# Substitutions in an antibody Fv against Pseudomonas RNA pyrophosphohydrolase

The target is RNA pyrophosphohydrolase from Pseudomonas. The site is a leucine-rich surface of beta strands, bordered by helices and loops and edged with acidic residues. All structures and binding outcomes described here are computed, not measured.

Target sequence: MPGSAKLRARATVICLREGNVLLVRKSGGKWNFPGGAIEQGELPVQAAAREMSEETGLDCEALLELCTLEEGSVLHHIFTTQLFEGAKPAPGNEIVACKWVKRVALKKTQLNPSASALMARALPALMA

Starting Fv: VH: EVQLVESGGGLVQPGGSLRLSCAASGFTLSDYAIHWVRQAPGKGLEWVASILANVGYISYADSVKGRFTISADTSKNTAYLQMNSLRAEDTAVYYCARLLLQVVNPKRKLRAYWGQGTLVTVSS VL: DIQMTQSPSSLSASVGDRVTITCRASQSIYDNLAWYQQKPGKAPKLLIYSASYLQSGVPSRFSGSRSGTDFTLTISSLQPEDFATYYCQQSYGFPLTFGQGTKVEIK

In silico complex, binder last:
């Protein structure tokens, strides 16, 4: 069928504050951006906010969709967020750790391969 | 509290250049999308450009692409609009604003912030 | 691009009248619409966000609603200080777009 064939949809949040990027990690896994599958009946922006809350405990004020990216059979919705003042992350759900990593240190960080690909293709300035 | 203060407007000839500044106070500018919105005399509001400095995101209205450049200096908490190849139709009051995007928690107190505006007149 | 078609372009009404201003989006924007009031020589002031949420400090005579891609700003009982121009603005995505505005004049 057409090039717009049904894709699985995921929301990914690039949370950047004062030159630091928020990363999360599951037990036994590599670092990734907060995010996850968009649920039935859920808008991409709602999924982004929900995943931020579930994985980091952070309450988003508003979000901006920066781009979408097709990777394999998945459509990735890439967001950034505006956090309320004084927001501090705490691991939740399946997440065992959260950390702020300086942009310049992202190259040295053991990122999930899909996270690395999304950064390189969607936001190359962030990896520079 | 939160303030946005524009400066740099004035009279300029067609084809000329001007740089507008938007000094922010009461919040970290690079953490929010900052917008330039203009209003020609007697006309409505027109979005011009936006920047979210923390992620390097920039967007322009088609009417200004290639002529205007939006930027930010995080150490000065200031956004800029460099306007080149100015035309008569660029004559307007230019506002710097922090606007609401896709709100996900509407029950919280949310605010839009606008500066006072700075007038740019492009005339021979 | 998302176009916002605002009507009417102007109206005159008496104090106490119910006033209705409409905006239609050229595509679904869900609840991502704001209403602004602008008085001469001043920056716009936010009245309503997310289609129907009243900004703090705005009188309760102002309200907003959505039906599909049609959005309505209502002033239930017009007051002399409501003389102004009103704009809708979609906040769904770029390019950000405004309606052309509605000038409200008090008889």
């Amino acid at each position: 069928m057409p090039g717009s064939a049904k894709l699985r949809a995921r929301a990914t949040v690039i949370c950047l504050r004062e030159g630091n990027v928020l990363l999360v990690r599951k037990s036994g896994g590599k670092w990734n951006f907060p995010g996850g599958a968009i649920e039935q009946g859920e808008l991409p922006v709602q999924a982004a906010a929900r995943e931020m809350s579930e994985e980091t405990g952070l309450d988003c004020e508003a979000l901006l969709e920066l781009c979408t990216l097709e990777e394999g059979s998945v459509l990735h919705h890439i967001f950034t967020t505006q956090l309320f003042e004084g927001a501090k992350p705490a691991p939740g759900n399946e997440i065992v750790a959260c950390k702020w990593v300086k942009r310049v240190a992202l190259k040295k960080t053991q990122l999930n391969p899909s996270a690395s690909a999304l950064m390189a293709r969607a936001l190359p300035a962030l990896m520079a | 509290e939160v303030q946005l203060v524009e400066s740099g407007g004035g009279l300029v000839q067609p084809g000329g250049s001007l740089r507008l500044s938007c000094a922010a106070s009461g919040f970290t500018l690079s953490d929010y999308a900052i917008h330039w919105v203009r209003q020609a005399p007697g006309k409505g509001l027109e979005w011009v450009a936006s920047i979210l400095a923390n992620v390097g995101y920039i967007s322009y209205a088609d009417s200004v692409k290639g002529r205007f450049t939006i930027s930010a200096d995080t150490s000065k908490n200031t956004a800029y609009l460099q306007m080149n190849s100015l035309r008569a139709e660029d004559t307007a009051v230019y506002y710097c604003a922090r606007l609401l995007l896709q709100v996900v928690n509407p029950k919280r107190k949310l605010r839009a912030y606008w500066g006072q505006g700075t007038l740019v007149t492009v005339s021979s | 691009d998302i176009q916002m078609t605002q009507s009417p372009s102007s109206l005159s009404a008496s104090v106490g009248d119910r006033v209705t201003i409409t905006c239609r989006a050229s595509q679904s924007i869900y609840d991502n619409l704001a209403w602004y009031q602008q008085k001469p020589g001043k920056a716009p002031k936010l009245l309503i966000y997310s289609a129907s949420y009243l900004q703090s400090g705005v009188p309760s005579r102002f309200s907003g609603s959505r039906s599909g891609t049609d959005f309505t700003l209502t002033i239930s009982s017009l007051q002399p200080e409501d003389f102004a121009t009103y704009y809708c603005q979609q906040s769904y995505g770029f390019p950000l777009t405004f309606g052309q505005g509605t000038k409200v004049e008090i008889k």

Numbering is sequential along each chain. Binder residues are marked HC (heavy chain) or LC (light chain), and unmarked residues belong to the target.

Initially, CDR-H1 meets Arg17 and Gln82, while CDR-H2 covers Leu16, Leu64, Leu66 and Thr80. CDR-H3 runs alongside Asp59 to Leu64 and reaches Phe84. LC Tyr30 rests on Leu43, and LC Phe94 on Leu64.

## The charged rim and the leucine patch

HC Asp31Asn + HC Val103Lys ranks lower than the starting design. HC Asn31 stays against Arg17 and hydrogen-bonds to the Glu18 backbone, but loses the salt bridge to Arg17. HC Lys103 only grazes Glu61, and CDR-H3 gives up packing on Val45 and Phe84. Either substitution could be responsible.

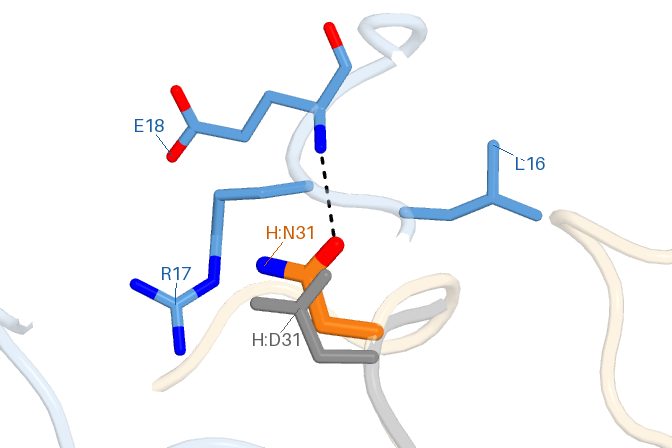
HC Asp31Asn near Leu16, Arg17 and Glu18, with the old side chain gray, the new one orange and target residues blue. In every panel, a dashed line is a polar contact in that particular model; the text goes by what most predictions agree on, which may be fewer bonds.

Computed binding also goes down with HC Asn105Trp + HC Arg108Ile. Both original residues engage Asp59, through a hydrogen bond and a salt bridge respectively. The tryptophan lies against Ala49 and Asp59, while the isoleucine holds neither Asp59 nor the arginine's other partner, Phe84. Depriving a carboxylate of its polar partners may be the cost.

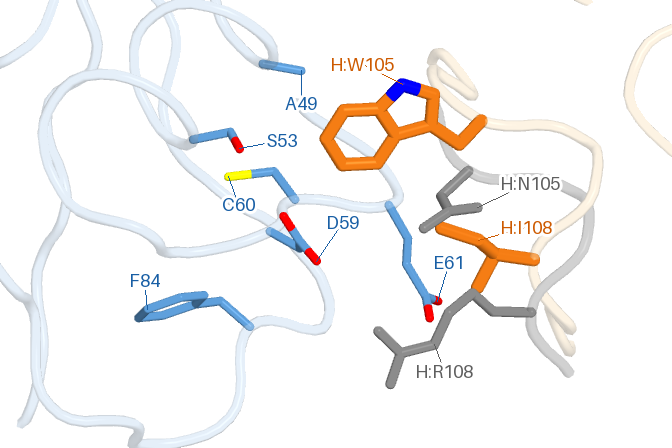
HC Asn105Trp + HC Arg108Ile with Ala49, Asp59 and Phe84.

HC Ala33Val + HC Tyr57Arg ranks higher and becomes the working design. HC Val33 adds a glancing contact with Leu64 to that with Gln82. HC Tyr57 sits against Leu64 and Leu66, whereas the arginine only brushes Leu66, and HC Val55 also leaves Leu66. This reduced packing does not explain the gain, and neither substitution is isolated.

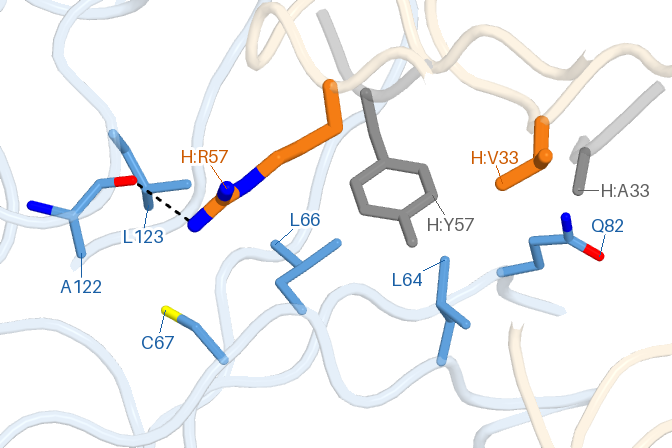
HC Ala33Val + HC Tyr57Arg with Leu64, Leu66 and Gln82.

HC Arg108His is predicted to be harmless, but brings no gain and is not kept. The histidine loses both the Asp59 salt bridge and the Phe84 contact, while HC Val33, HC Leu52 and HC Val55 pick up packing on target leucines. The salt bridge appears dispensable, or the new packing offsets it.

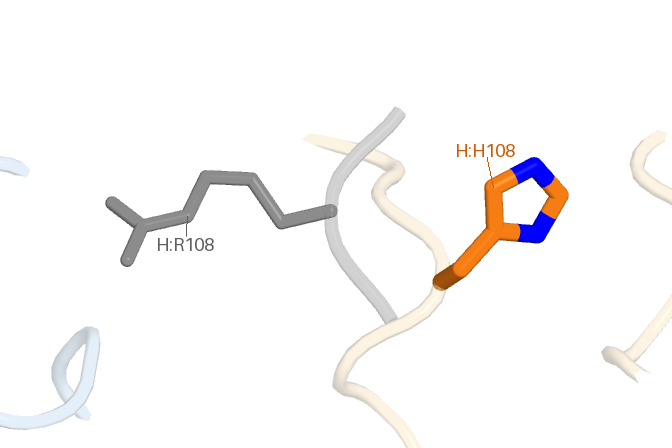
HC Arg108His, with the earlier binder superimposed on the candidate's pose.

HC Asp31His + HC Val103Arg ranks far lower. In the working design, HC Asp31 nestles against Leu16, Arg17 and Glu18 and hydrogen-bonds to the backbone of Glu18 and Gly19, while HC Val103 skims Glu61 and Ala62. The candidate cannot be placed reliably on the target, so its contacts are unknown. Either larger side chain may fit poorly.

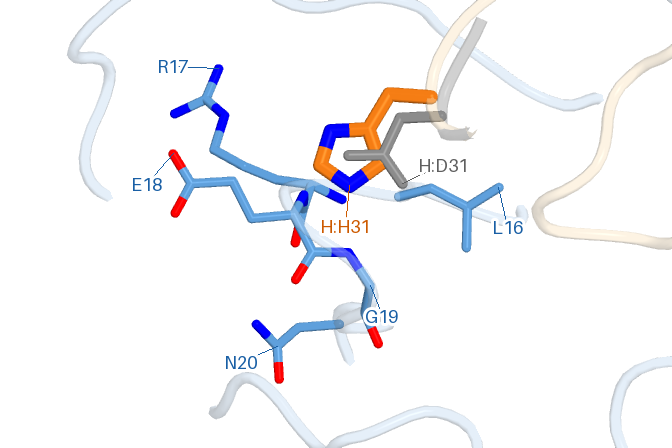
HC Asp31His superimposed on the working design's pose, beside Arg17, Glu18 and Gly19.

## The strand beside CDR-H3 and its surroundings

With HC Leu110Ile, computed binding is essentially unchanged, and leucine stays. Both isomers lie against Glu61 and Phe84, suggesting that this spot accepts either branching pattern. HC Val55 and HC Arg57 settle onto Leu66 without evident benefit.

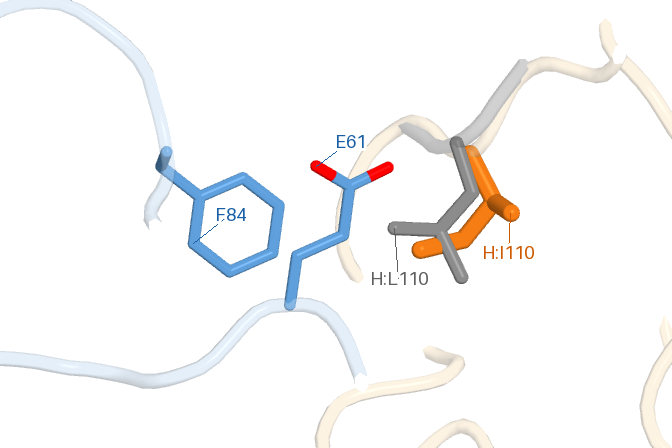
HC Leu110Ile beside Glu61 and Phe84.

HC Leu101Met + HC Gln102Arg is predicted to be helpful, and both are carried forward. The methionine trades the leucine's packing on Leu63 and Leu64 for light contact with Ala62 and Leu64. HC Arg102 keeps the main-chain hydrogen bond to Leu63 and shifts its packing from Val45 to Leu64. Elsewhere, HC Arg57 bonds to the Glu65 backbone, HC Val55 regains Leu66, and HC Leu52 eases off Thr80. The aliphatic stem of HC Arg102 may take over covering Leu64, but the gain belongs to the pair.

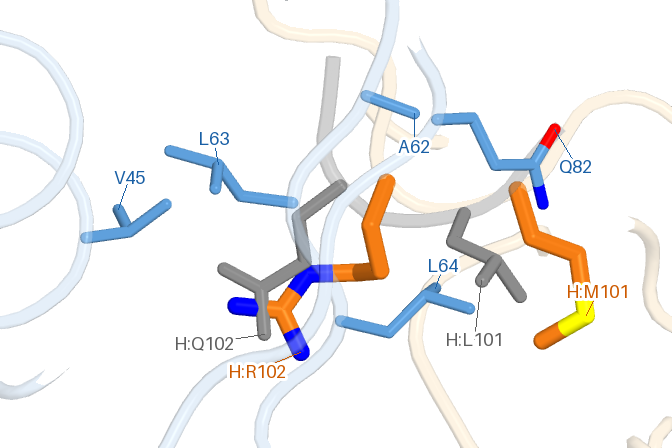
HC Leu101Met + HC Gln102Arg with Val45, Leu63 and Leu64.

HC Arg57Ala ranks about the same and is not adopted. Alanine loses the hydrogen bond to the Glu65 backbone and makes no lasting contact, which implies that neither this bond nor the positive charge contributes much.

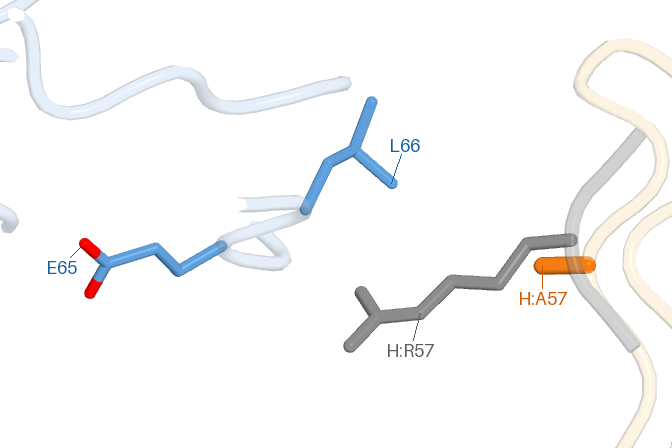
HC Arg57Ala near Glu65 and Leu66.

Computed binding goes down sharply for HC Leu52Asp + HC Asn105Phe. HC Leu52 sits lightly against Leu64 and Thr80, and HC Asn105 bonds to Asp59 and touches Phe84. No dependable bound arrangement emerges for the candidate. A charge beside the leucine patch and a bulky ring in place of a hydrogen-bonding amide are both plausible causes.

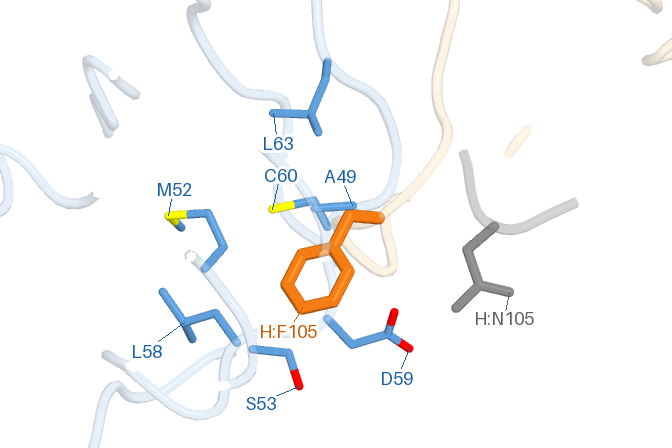
HC Asn105Phe superimposed on the working design's pose, near Ala49, Asp59 and Cys60.

HC Tyr32Arg ranks higher and enters the working design. Arginine preserves the tyrosine's packing on Gln82 and adds a salt bridge to Glu61 and a hydrogen bond to the Leu83 backbone. HC Thr28 also gains a bond to Glu18. The benefit belongs to this substitution alone, probably because a long, positive side chain can reach the acidic edge while still covering Gln82.

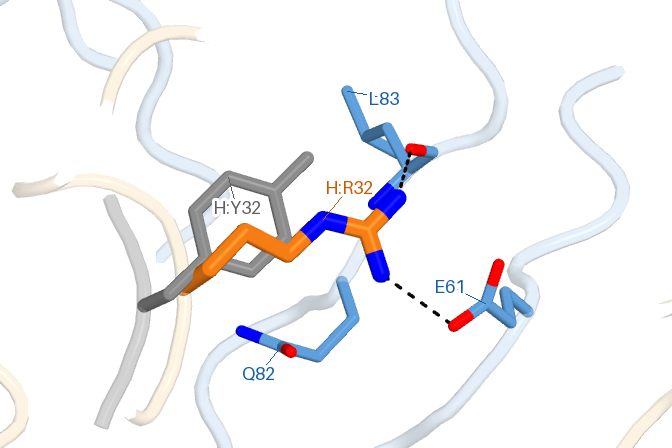
HC Tyr32Arg with Glu61, Gln82 and Leu83.

HC Val103Leu is predicted to be very harmful. The valine only skims Glu61 and Ala62, and the leucine makes no stable contact. Its neighbor HC Arg102, however, loses both its main-chain bond to Leu63 and its packing on Leu64, and HC Thr28 loses its bond to Glu18. Beta-branched valine favors an extended backbone, so it may hold CDR-H3 in shape to pair with the target strand.

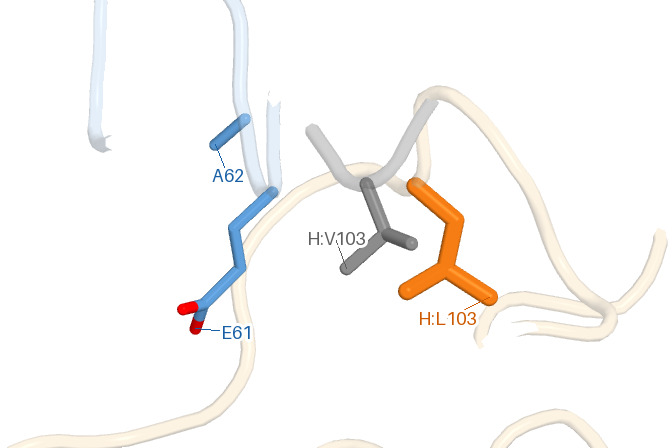
HC Val103Leu beside Glu61 and Ala62.

## CDR-H2 and the neighboring loops

HC Val55Met + HC Val103Lys ranks far below the working design. Methionine retains the valine's contacts with Leu66, Thr80 and Ala125 and adds Leu16. Lysine gains a salt bridge to Asp59 and a bond to the Cys60 backbone. Yet HC Val104 loses its main-chain bond to Glu61 and its packing on Cys60, and HC Arg102 leaves Leu64. Disturbed strand pairing may outweigh the new contacts, although the methionine could share the blame.

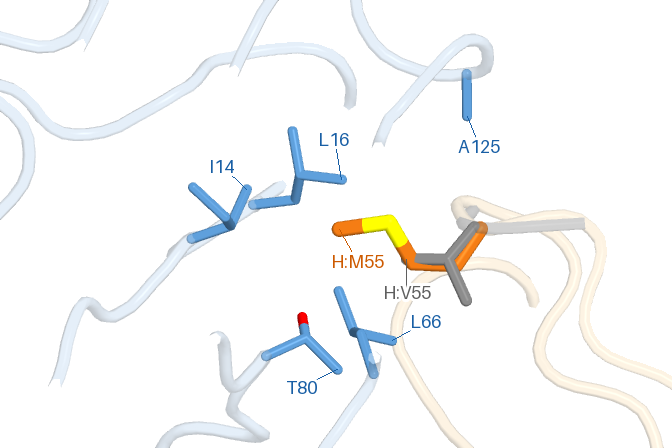
HC Val55Met among Leu16, Leu66, Thr80 and Ala125.

Computed binding goes down with HC Arg57Phe. Arginine lies against Leu66, but the ring scarcely reaches it, and HC Val55 comes away from Thr80 and Ala125. Since alanine is tolerated here and tyrosine's removal accompanies a gain, a rigid aromatic ring unsettling CDR-H2 is a likelier cause than the lost charge.

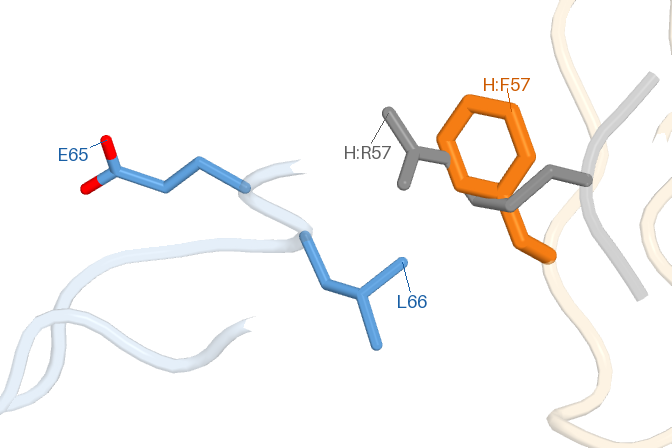
HC Arg57Phe near Glu65 and Leu66.

The candidate HC Gly26Glu + HC Asp31Asn ranks lower. HC position 26 has no persistent target contact in either form. HC Asp31 rests on Arg17 and hydrogen-bonds with Glu18 and Gln82, whereas asparagine merely brushes the latter two, and HC Thr28 releases Glu18. Aspartate may seat CDR-H1 better, though replacing a flexible glycine could also reshape the loop.

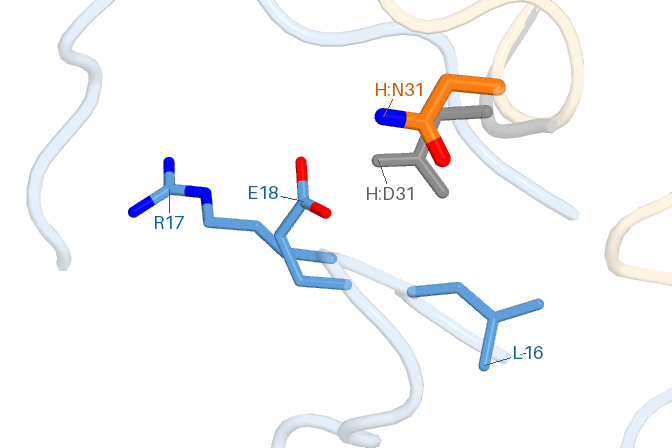
HC Asp31Asn beside Leu16, Arg17 and Glu18.

HC Arg32Tyr + HC Ala53Ile is predicted to be strongly harmful. The restored tyrosine keeps the Gln82 and Leu83 contacts but lacks the Glu61 salt bridge, consistent with that charge pair mattering. Neither residue at HC position 53 engages the target, but the added bulk may shift CDR-H2, where HC Asn54 leaves Leu16 and HC Arg57 leaves Leu66. HC Asp31 also approaches the like-charged Glu18.

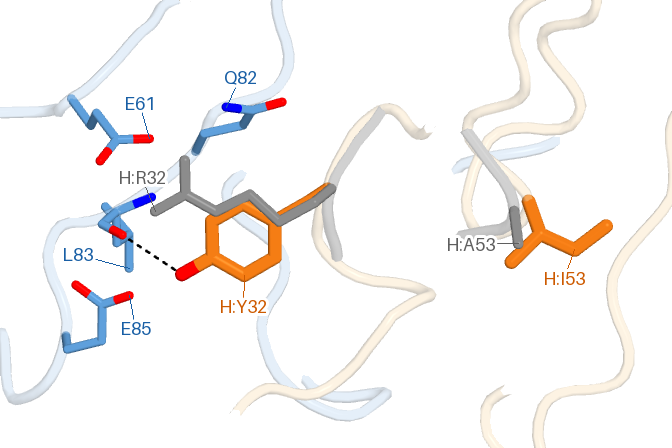
HC Arg32Tyr + HC Ala53Ile with Glu61, Gln82 and Leu83.

Computed binding drops steeply for HC Arg57Phe + LC Ser91Ala. Phenylalanine loses the arginine's contact with Leu66, and HC Val55 again parts from Thr80 and Ala125. LC position 91 has no sustained target contact before or after. The drop exceeds that for HC Arg57Phe alone, suggesting an indirect cost of LC Ser91Ala that the contacts do not explain.

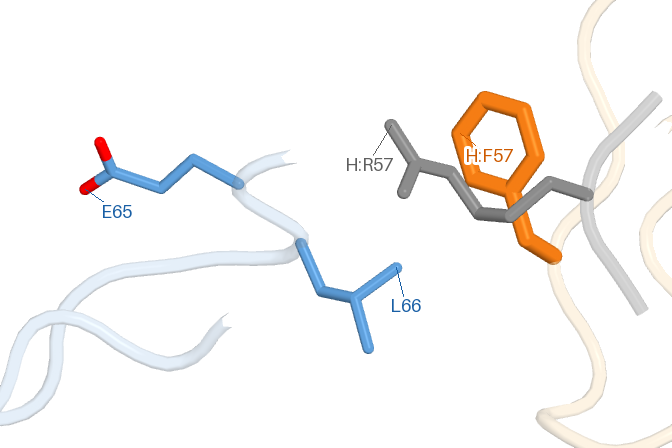
HC Arg57Phe alongside Glu65 and Leu66.

## The whole interface

The best design carries HC Tyr32Arg + HC Ala33Val + HC Tyr57Arg + HC Leu101Met + HC Gln102Arg. It ranks far higher than the starting Fv, and its interface is predicted with confidence.

Final Fv: VH: EVQLVESGGGLVQPGGSLRLSCAASGFTLSDRVIHWVRQAPGKGLEWVASILANVGRISYADSVKGRFTISADTSKNTAYLQMNSLRAEDTAVYYCARLLMRVVNPKRKLRAYWGQGTLVTVSS VL: DIQMTQSPSSLSASVGDRVTITCRASQSIYDNLAWYQQKPGKAPKLLIYSASYLQSGVPSRFSGSRSGTDFTLTISSLQPEDFATYYCQQSYGFPLTFGQGTKVEIK

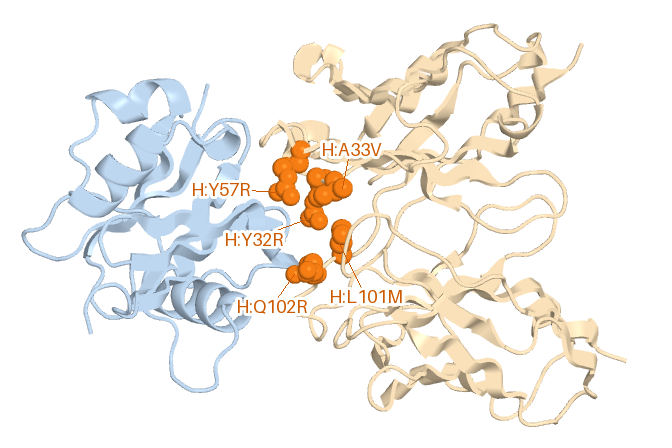
The final complex, with the target pale blue, the binder pale orange and side chains that differ from the start as orange spheres.

The predictions favor a CDR-H3 that pairs with the target strand through main-chain bonds, from HC Arg102 to Leu63 and from HC Val104 to Glu61. Between them, HC Val103 is preferred despite its slight contact, as every candidate replacing it ranks lower. HC Met101 and HC Arg102 are favored as a pair. Near Phe84, HC position 110 accepts leucine or isoleucine, and HC position 108 arginine or histidine.

On the polar rim, the clearest predicted gain is arginine at HC position 32, facing Glu61. HC Asp31 and HC Asn105 also appear worth keeping as small hydrogen-bonding residues, though that evidence comes from paired substitutions. Over the leucine patch, the predictions favor aliphatic HC Leu52 and HC Val55, likewise on paired evidence, with arginine or alanine at HC position 57.

They disfavor longer side chains at HC position 103 and an aromatic ring at HC position 57. More tentatively, they disfavor aromatics at HC position 105, an acid at HC position 52 and the loss of LC Ser91.